The target is a PH domain-containing protein from Pantoea.

Target sequence: MSVSQASAGGKSVAEWVESLEKQAANRSDANWHRGLKNSTKIALEKINGAFDAKWISAEESLNLKQRVYSVQDKLIELALW

Starting minibinder: PSIIYIIIIILRILQYLLLRFYRRVAAADDDGDDDDVARTAELIERLMRRLDDYQIDALDLLDD

The predicted pose of the binder on its target:
Amino acid sequence: MSVSQASAGGKSVAEWVESLEKQAANRSDANWHRGLKNSTKIALEKINGAFDAKWISAEESLNLKQRVYSVQDKLIELALW
Amino acid sequence: PSIIYIIIIILRILQYLLLRFYRRVAAADDDGDDDDVARTAELIERLMRRLDDYQIDALDLLDD
Repeated sequence: MSVSQASAGGKSVAEWVESLEKQAANRSDANWHRGLKNSTKIALEKINGAFDAKWISAEESLNLKQRVYSVQDKLIELALW
Repeated sequence: PSIIYIIIIILRILQYLLLRFYRRVAAADDDGDDDDVARTAELIERLMRRLDDYQIDALDLLDD
């Protein structure tokens, strides 16, 4: 019997952040920055929801947010450029 | 273009400073009082959430 990870609504929060990082690495789409901005917003909302529901600790929440901030840094770089 | 960019940079600096502060507090309390660390973590989470909202709003303004 395998141990399943807790999940609500499909993807776990960690999988959302991983998918976001992969989207940020794939810069071939003309609407890349706009889609990524929306995806980072959704990821932060899911992290907050998971923390409020006590699915993750405050430490896990901040670690996941640091990964989202790294993606947002790519958006900020493009805005400056 | 210039004021919005400055706001975005300041918000990012604040976000990283709060993350570094949290990591220092968590590292300093290996055997200490868990109540103080937990309270600090919750305060930092609330502040980070507000900064996250401001950053998203600032990034939306760049699209306009």

Every structure and every effect on binding here is computed, not measured.

## Design 1

The binder's replacements are glutamine 15 to proline and aspartate 63 to glutamate. Gln15, in helix 1, rests against target Tyr69, while Asp63, in helix 2, pairs with target Lys37.

This binder is predicted to engage the target far less tightly than the start, which remains the working design. No reliable bound arrangement emerges. Proline probably disrupts helix 1, though its effect isn't isolated.

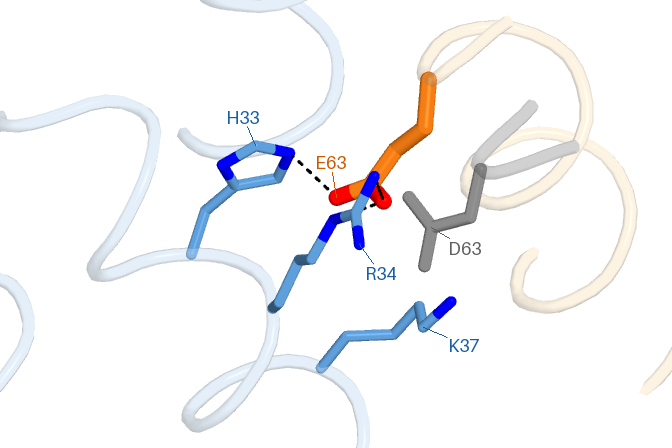
Aspartate 63 to glutamate near target His33, Arg34 and Lys37, with the old side chain gray, the new one orange and target residues blue. Throughout, dashed lines are the polar contacts of just the one model drawn; a bond that most other predictions lack is treated as absent in the text.

## Design 2

Next come leucine 19 to serine and arginine 49 to serine. Leu19 touches target Leu62, Gln66 and Tyr69. Arg49 touches target Asn48 and salt-bridges to target Asp52.

Against the working design, the prediction is worse. Ser19 keeps only Gln66 and Ser49 loses the bridge, so serine seems too short at one or both sites.

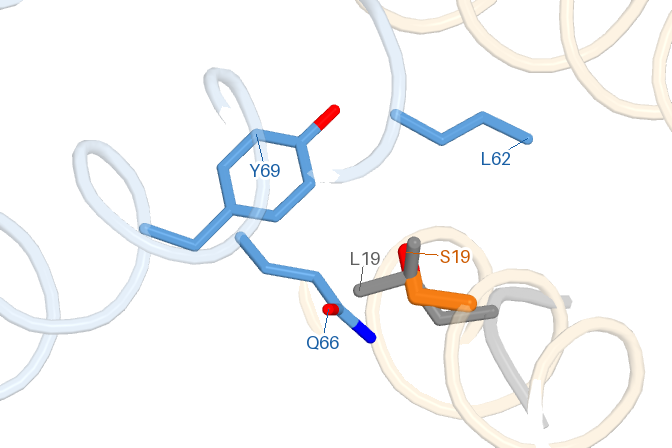
Leucine 19 to serine beside target Leu62, Gln66 and Tyr69.

## Design 3

This design changes glutamine 15 to arginine and glutamate 45 to aspartate. Gln15 contacts target Tyr69, while Glu45 contacts target Phe51 and pairs with Lys65.

The variant is a stronger predicted binder, and both replacements enter the working design. Arg15 keeps Tyr69 and adds a hydrogen bond to target Gln72, whereas Asp45 only grazes its old partners. Arginine's longer reach is the likelier benefit.

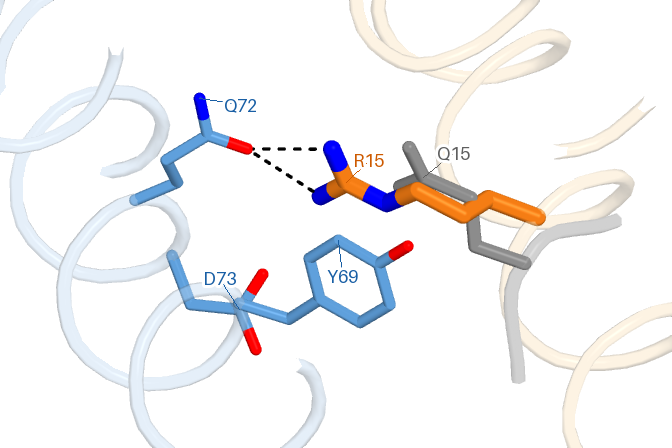
Glutamine 15 to arginine beside target Tyr69, Gln72 and Asp73.

## Design 4

The replacements are tyrosine 16 to arginine and arginine 23 to phenylalanine. Tyr16 touches target Tyr69 and hydrogen-bonds to Asp73. Arg23 touches target Leu62 and hydrogen-bonds to Asn63.

This binder is modelled to hold less tightly than the working design. Arg16 salt-bridges to Asp73, and Phe23 lies against Asn63. The ring cannot replace arginine's hydrogen bond, which may explain the loss.

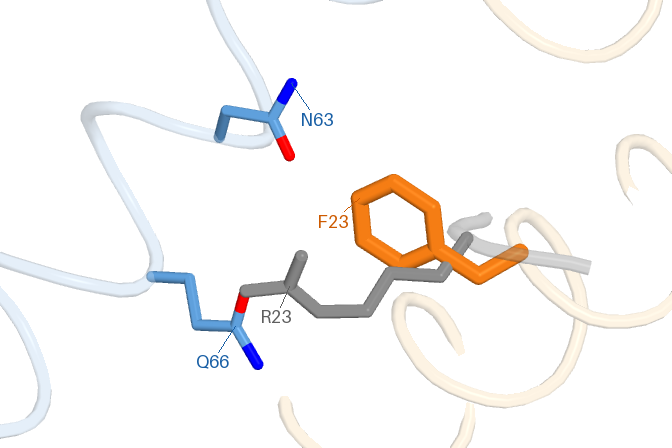
Arginine 23 to phenylalanine near target Asn63 and Gln66, with the old binder overlaid on the new pose.

## Design 5

Here arginine 23 goes to asparagine and isoleucine 56 to glutamate. Arg23 contacts target Leu62 and Asn63, and Ile56 leans on target Lys41.

The computed result is far worse than the working design. Without a dependable pose, contacts cannot explain why.

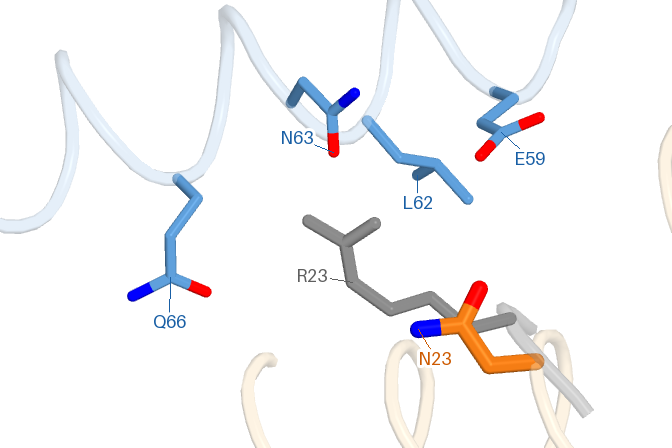
Arginine 23 to asparagine, overlaid on the earlier pose, near target Glu59, Leu62, Asn63 and Gln66.

## Design 6

Helix 2 takes aspartate 52 to tyrosine and isoleucine 56 to aspartate. Binder Asp52 touches target Leu44, hydrogen-bonds to Tyr69 and pairs with Lys65. Ile56 contacts target Lys41.

This variant is a much weaker predicted binder than the working design. The pose shifts, with Tyr52 hydrogen-bonding to target Gln72, Arg15 losing that bond, and Asp56 pairing with Lys41. The bulky ring may push the binder out of position.

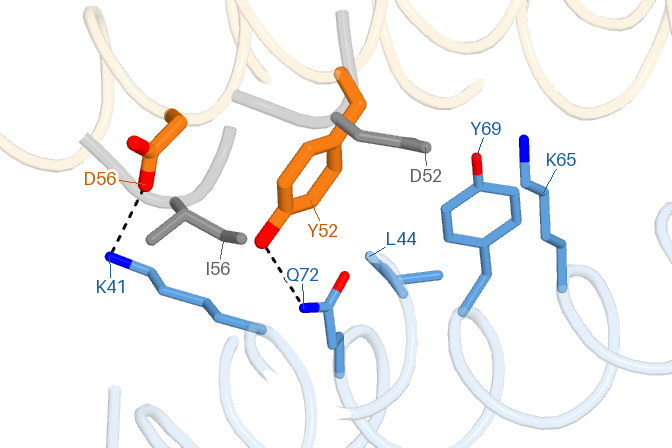
Aspartate 52 to tyrosine and isoleucine 56 to aspartate among target Lys41, Leu44, Lys65, Tyr69 and Gln72.

## Design 7

Helix 1 takes isoleucine 9 to serine and tyrosine 16 to histidine. Ile9 has no stable target contact, while Tyr16 meets target Tyr69 and Asp73.

The binder is expected to engage about as tightly as the working design, which stays unchanged. Neither new residue holds a contact, but Arg12 and Arg15 gain salt bridges to target Glu77 and Asp73, perhaps compensating.

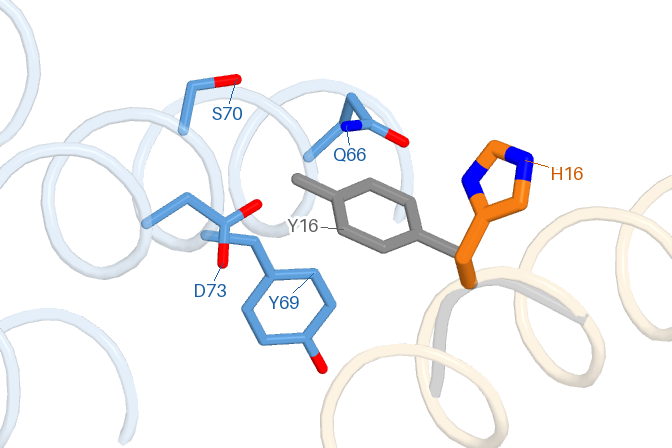
Tyrosine 16 to histidine near target Gln66, Tyr69, Ser70 and Asp73.

## Design 8

The replacements are leucine 51 to valine and leucine 59 to alanine. Leu51 makes no lasting target contact, and Leu59 touches target Lys37.

The prediction is better, and both join the working design. Val51 still has no target partner, while Ala59 sits against target Ile76 and Trp81. Binder Ile56 also reaches Trp81, and Arg12 and Arg15 bridge to target Glu77 and Asp73. A smaller residue at 59 plausibly lets the helix settle closer, although Val51 may contribute.

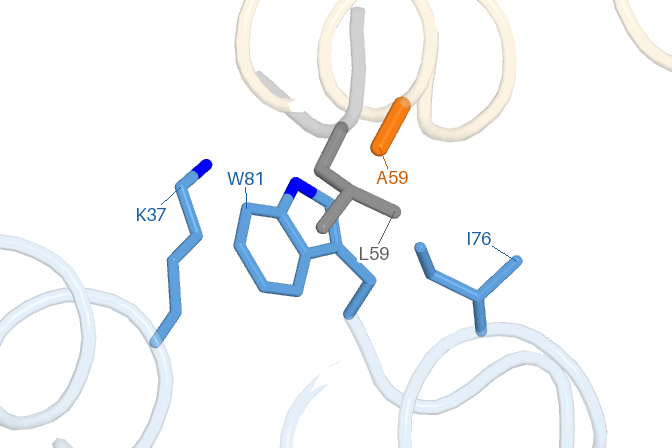
Leucine 59 to alanine beside target Lys37, Ile76 and Trp81.

## Design 9

This design changes aspartate 52 to asparagine and aspartate 60 to threonine. Binder Asp52 touches target Leu44 and hydrogen-bonds to Tyr69. Asp60 pairs with target Lys37 and hydrogen-bonds to Trp81.

The variant is computed to bind much more weakly than the working design. Asn52 switches its hydrogen bond to target Gln72, and Thr60 keeps Trp81 but loses Lys37. Removing two negative charges probably suits this lysine-rich surface poorly.

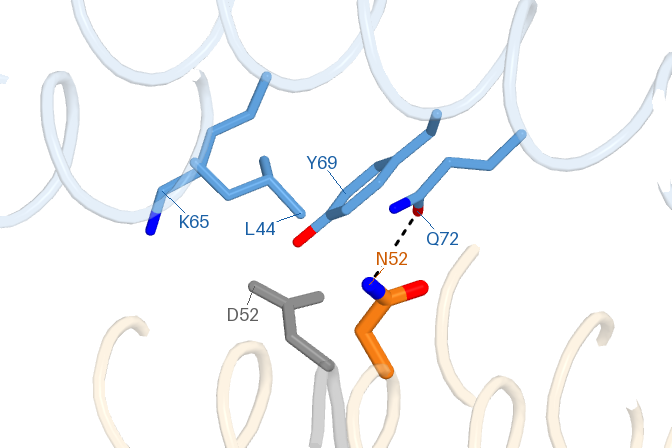
Aspartate 52 to asparagine among target Leu44, Lys65, Tyr69 and Gln72.

## Design 10

Now arginine 23 goes to phenylalanine and alanine 59 to leucine. Arg23 touches target Leu62 and hydrogen-bonds to Asn63 and Gln66. Ala59 contacts target Ile76 and Trp81.

This binder is predicted to hold far less tightly than the working design. Phe23 only brushes the two amides. Leu59 keeps alanine's partners, but binder Ile56 loses Trp81. Lost hydrogen bonds and crowding could both matter.

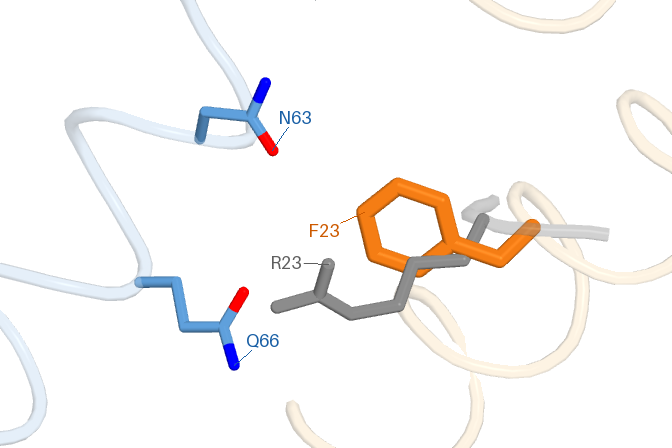
Arginine 23 to phenylalanine near target Asn63 and Gln66, with the old binder overlaid on the new pose.

## Design 11

The pair here is alanine 26 to lysine and alanine 59 to leucine. Ala26 grazes target Ala58, and Ala59 meets target Ile76 and Trp81.

Compared with the working design, the prediction is far worse. Lys26 gains a salt bridge to target Glu59 and Leu59 keeps both contacts, yet binder Ile56 again loses Trp81. That repetition casts suspicion on the leucine.

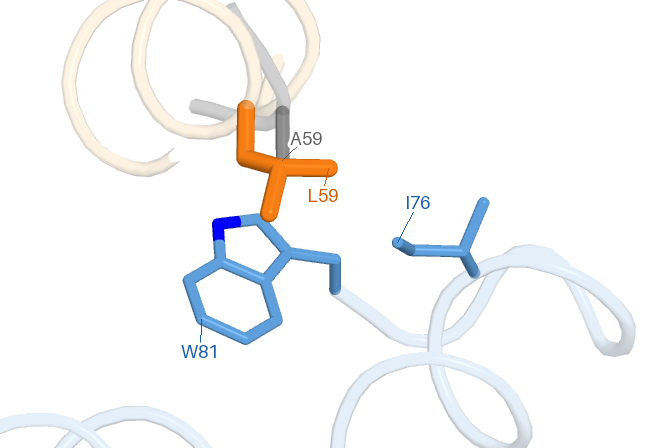
Alanine 59 to leucine beside target Ile76 and Trp81.

## Design 12

Helix 1 takes arginine 12 to leucine and arginine 23 to phenylalanine. Arg12 touches target Asp73 and pairs with Glu77. Arg23 contacts target Leu62, Asn63 and Gln66.

The variant is a much weaker modelled binder than the working design. Leu12 rests on target Ile76, and Phe23 on Leu62 and Gln66. Nonpolar packing apparently cannot repay the lost polar bonds.

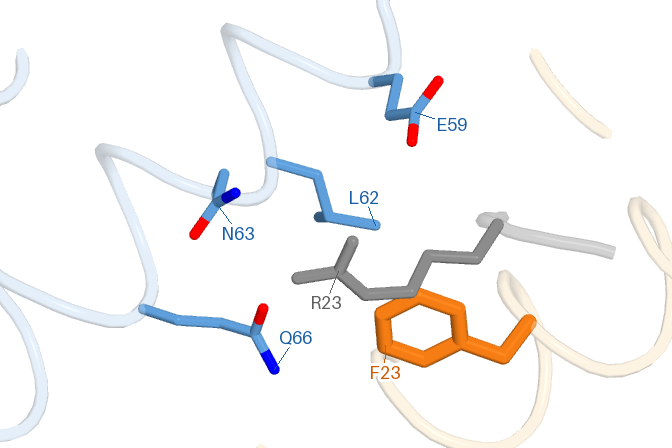
Arginine 23 to phenylalanine near target Glu59, Leu62, Asn63 and Gln66.

## Design 13

The replacements are serine 2 to arginine and arginine 12 to leucine. Ser2, in a loop, has no consistent target partner, while Arg12 meets target Asp73 and Glu77.

This binder is expected to engage less tightly than the working design. Arg2 finds no partner, and Leu12 trades the acids for target Ile76. The missing salt bridge is the likely cost.

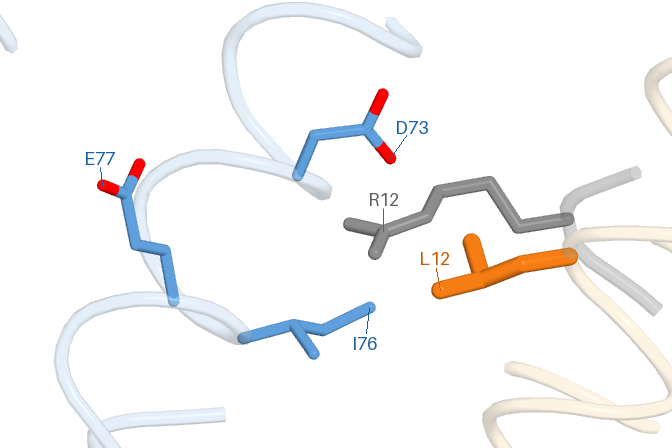
Arginine 12 to leucine beside target Asp73, Ile76 and Glu77.

## Design 14

Tyrosine 16 to arginine and arginine 23 to phenylalanine return on the updated binder. Tyr16 now lacks a stable contact, and Arg23 meets target Leu62, Asn63 and Gln66.

The computed outcome is far worse than the working design. Arg16 pairs with target Asp73, Phe23 touches only Asn63, and binder Ile56 and Asp60 lose contacts with target Trp81. The new bridge seemingly cannot offset these losses.

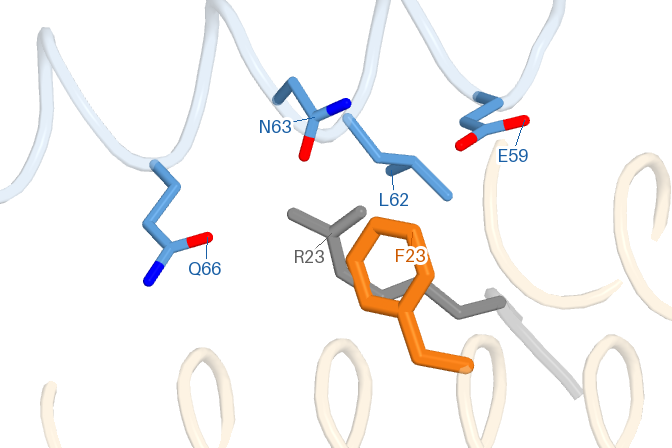
Arginine 23 to phenylalanine beside target Glu59, Leu62, Asn63 and Gln66.

## Design 15

Here leucine 19 goes to serine and alanine 59 to glutamine. Leu19 lies against target Gln66 and Tyr69, and Ala59 against target Ile76 and Trp81.

This variant is a weaker predicted binder than the working design. Ser19 hardly reaches the target, and Gln59 keeps only Ile76. Position 19 probably needs more bulk, and 59 less.

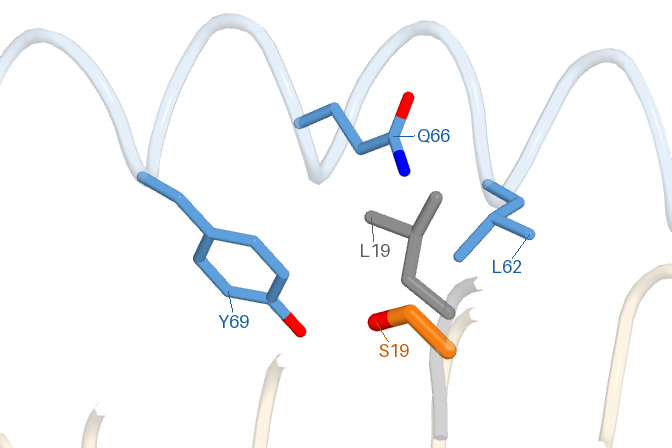
Leucine 19 to serine near target Leu62, Gln66 and Tyr69.

## Design 16

This design changes arginine 15 to methionine and alanine 59 to tryptophan. Arg15 touches target Tyr69 and bonds with Gln72 and Asp73. Ala59 contacts target Ile76 and Trp81.

The binder is modelled to hold less tightly than the working design. Met15 keeps only Tyr69, while Trp59 spreads across target Lys37, Gln72, Leu75 and Ile76. Binder Arg12 loses target Glu77, so the broader packing may not cover the lost salt bridges.

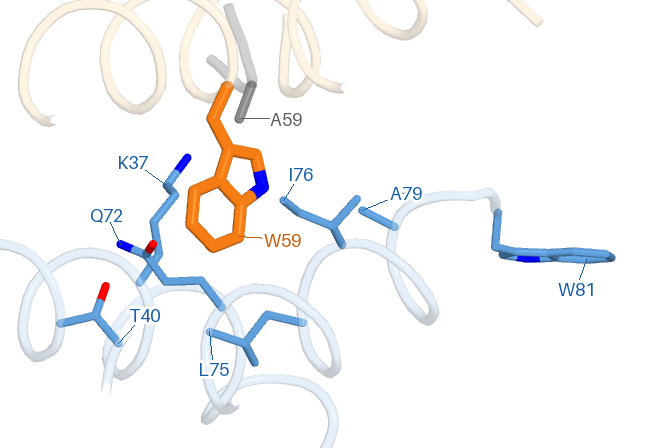
Alanine 59 to tryptophan among target Lys37, Gln72, Leu75, Ile76 and Trp81.

## What the predictions favor

Design 8 is the best overall, predicted to bind far better than the start. It carries glutamine 15 to arginine, glutamate 45 to aspartate, leucine 51 to valine and leucine 59 to alanine.

Final sequence: PSIIYIIIIILRILRYLLLRFYRRVAAADDDGDDDDVARTAELIDRLMRRVDDYQIDAADLLDD

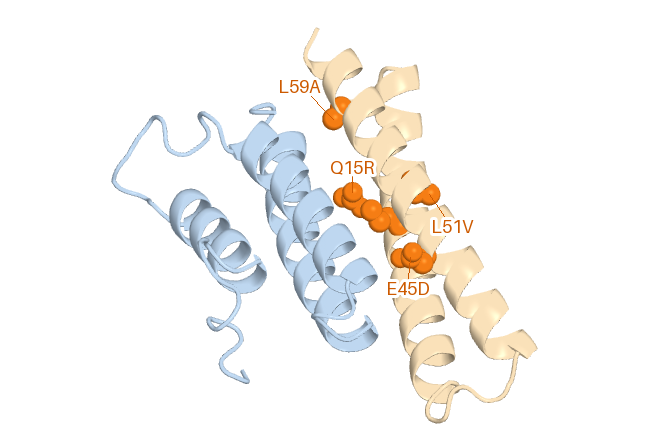
The final complex, with the target pale blue, the binder pale orange and the changed side chains as orange spheres.

Replacements always come in pairs here, so single-position preferences are inferences. On helix 1, the predictions favor arginines at 12 and 15, facing target Glu77, Asp73 and Gln72, and at 23, hydrogen-bonding to target Asn63 and Gln66. Binder Leu19, along with the unvaried Tyr22 and Met48, supplies packing around target Leu62 and Tyr69.

On helix 2, they favor aspartates at 52 and 60, facing target Tyr69 and Lys37, with a nonpolar Ile56 and a small Ala59 against target Trp81. Binder Arg49 adds a salt bridge to target Asp52.

The predictions argue against proline within helix 1, nonpolar replacements for its interface arginines, serine at 19, acids at 56, and extra bulk at 52 or 59.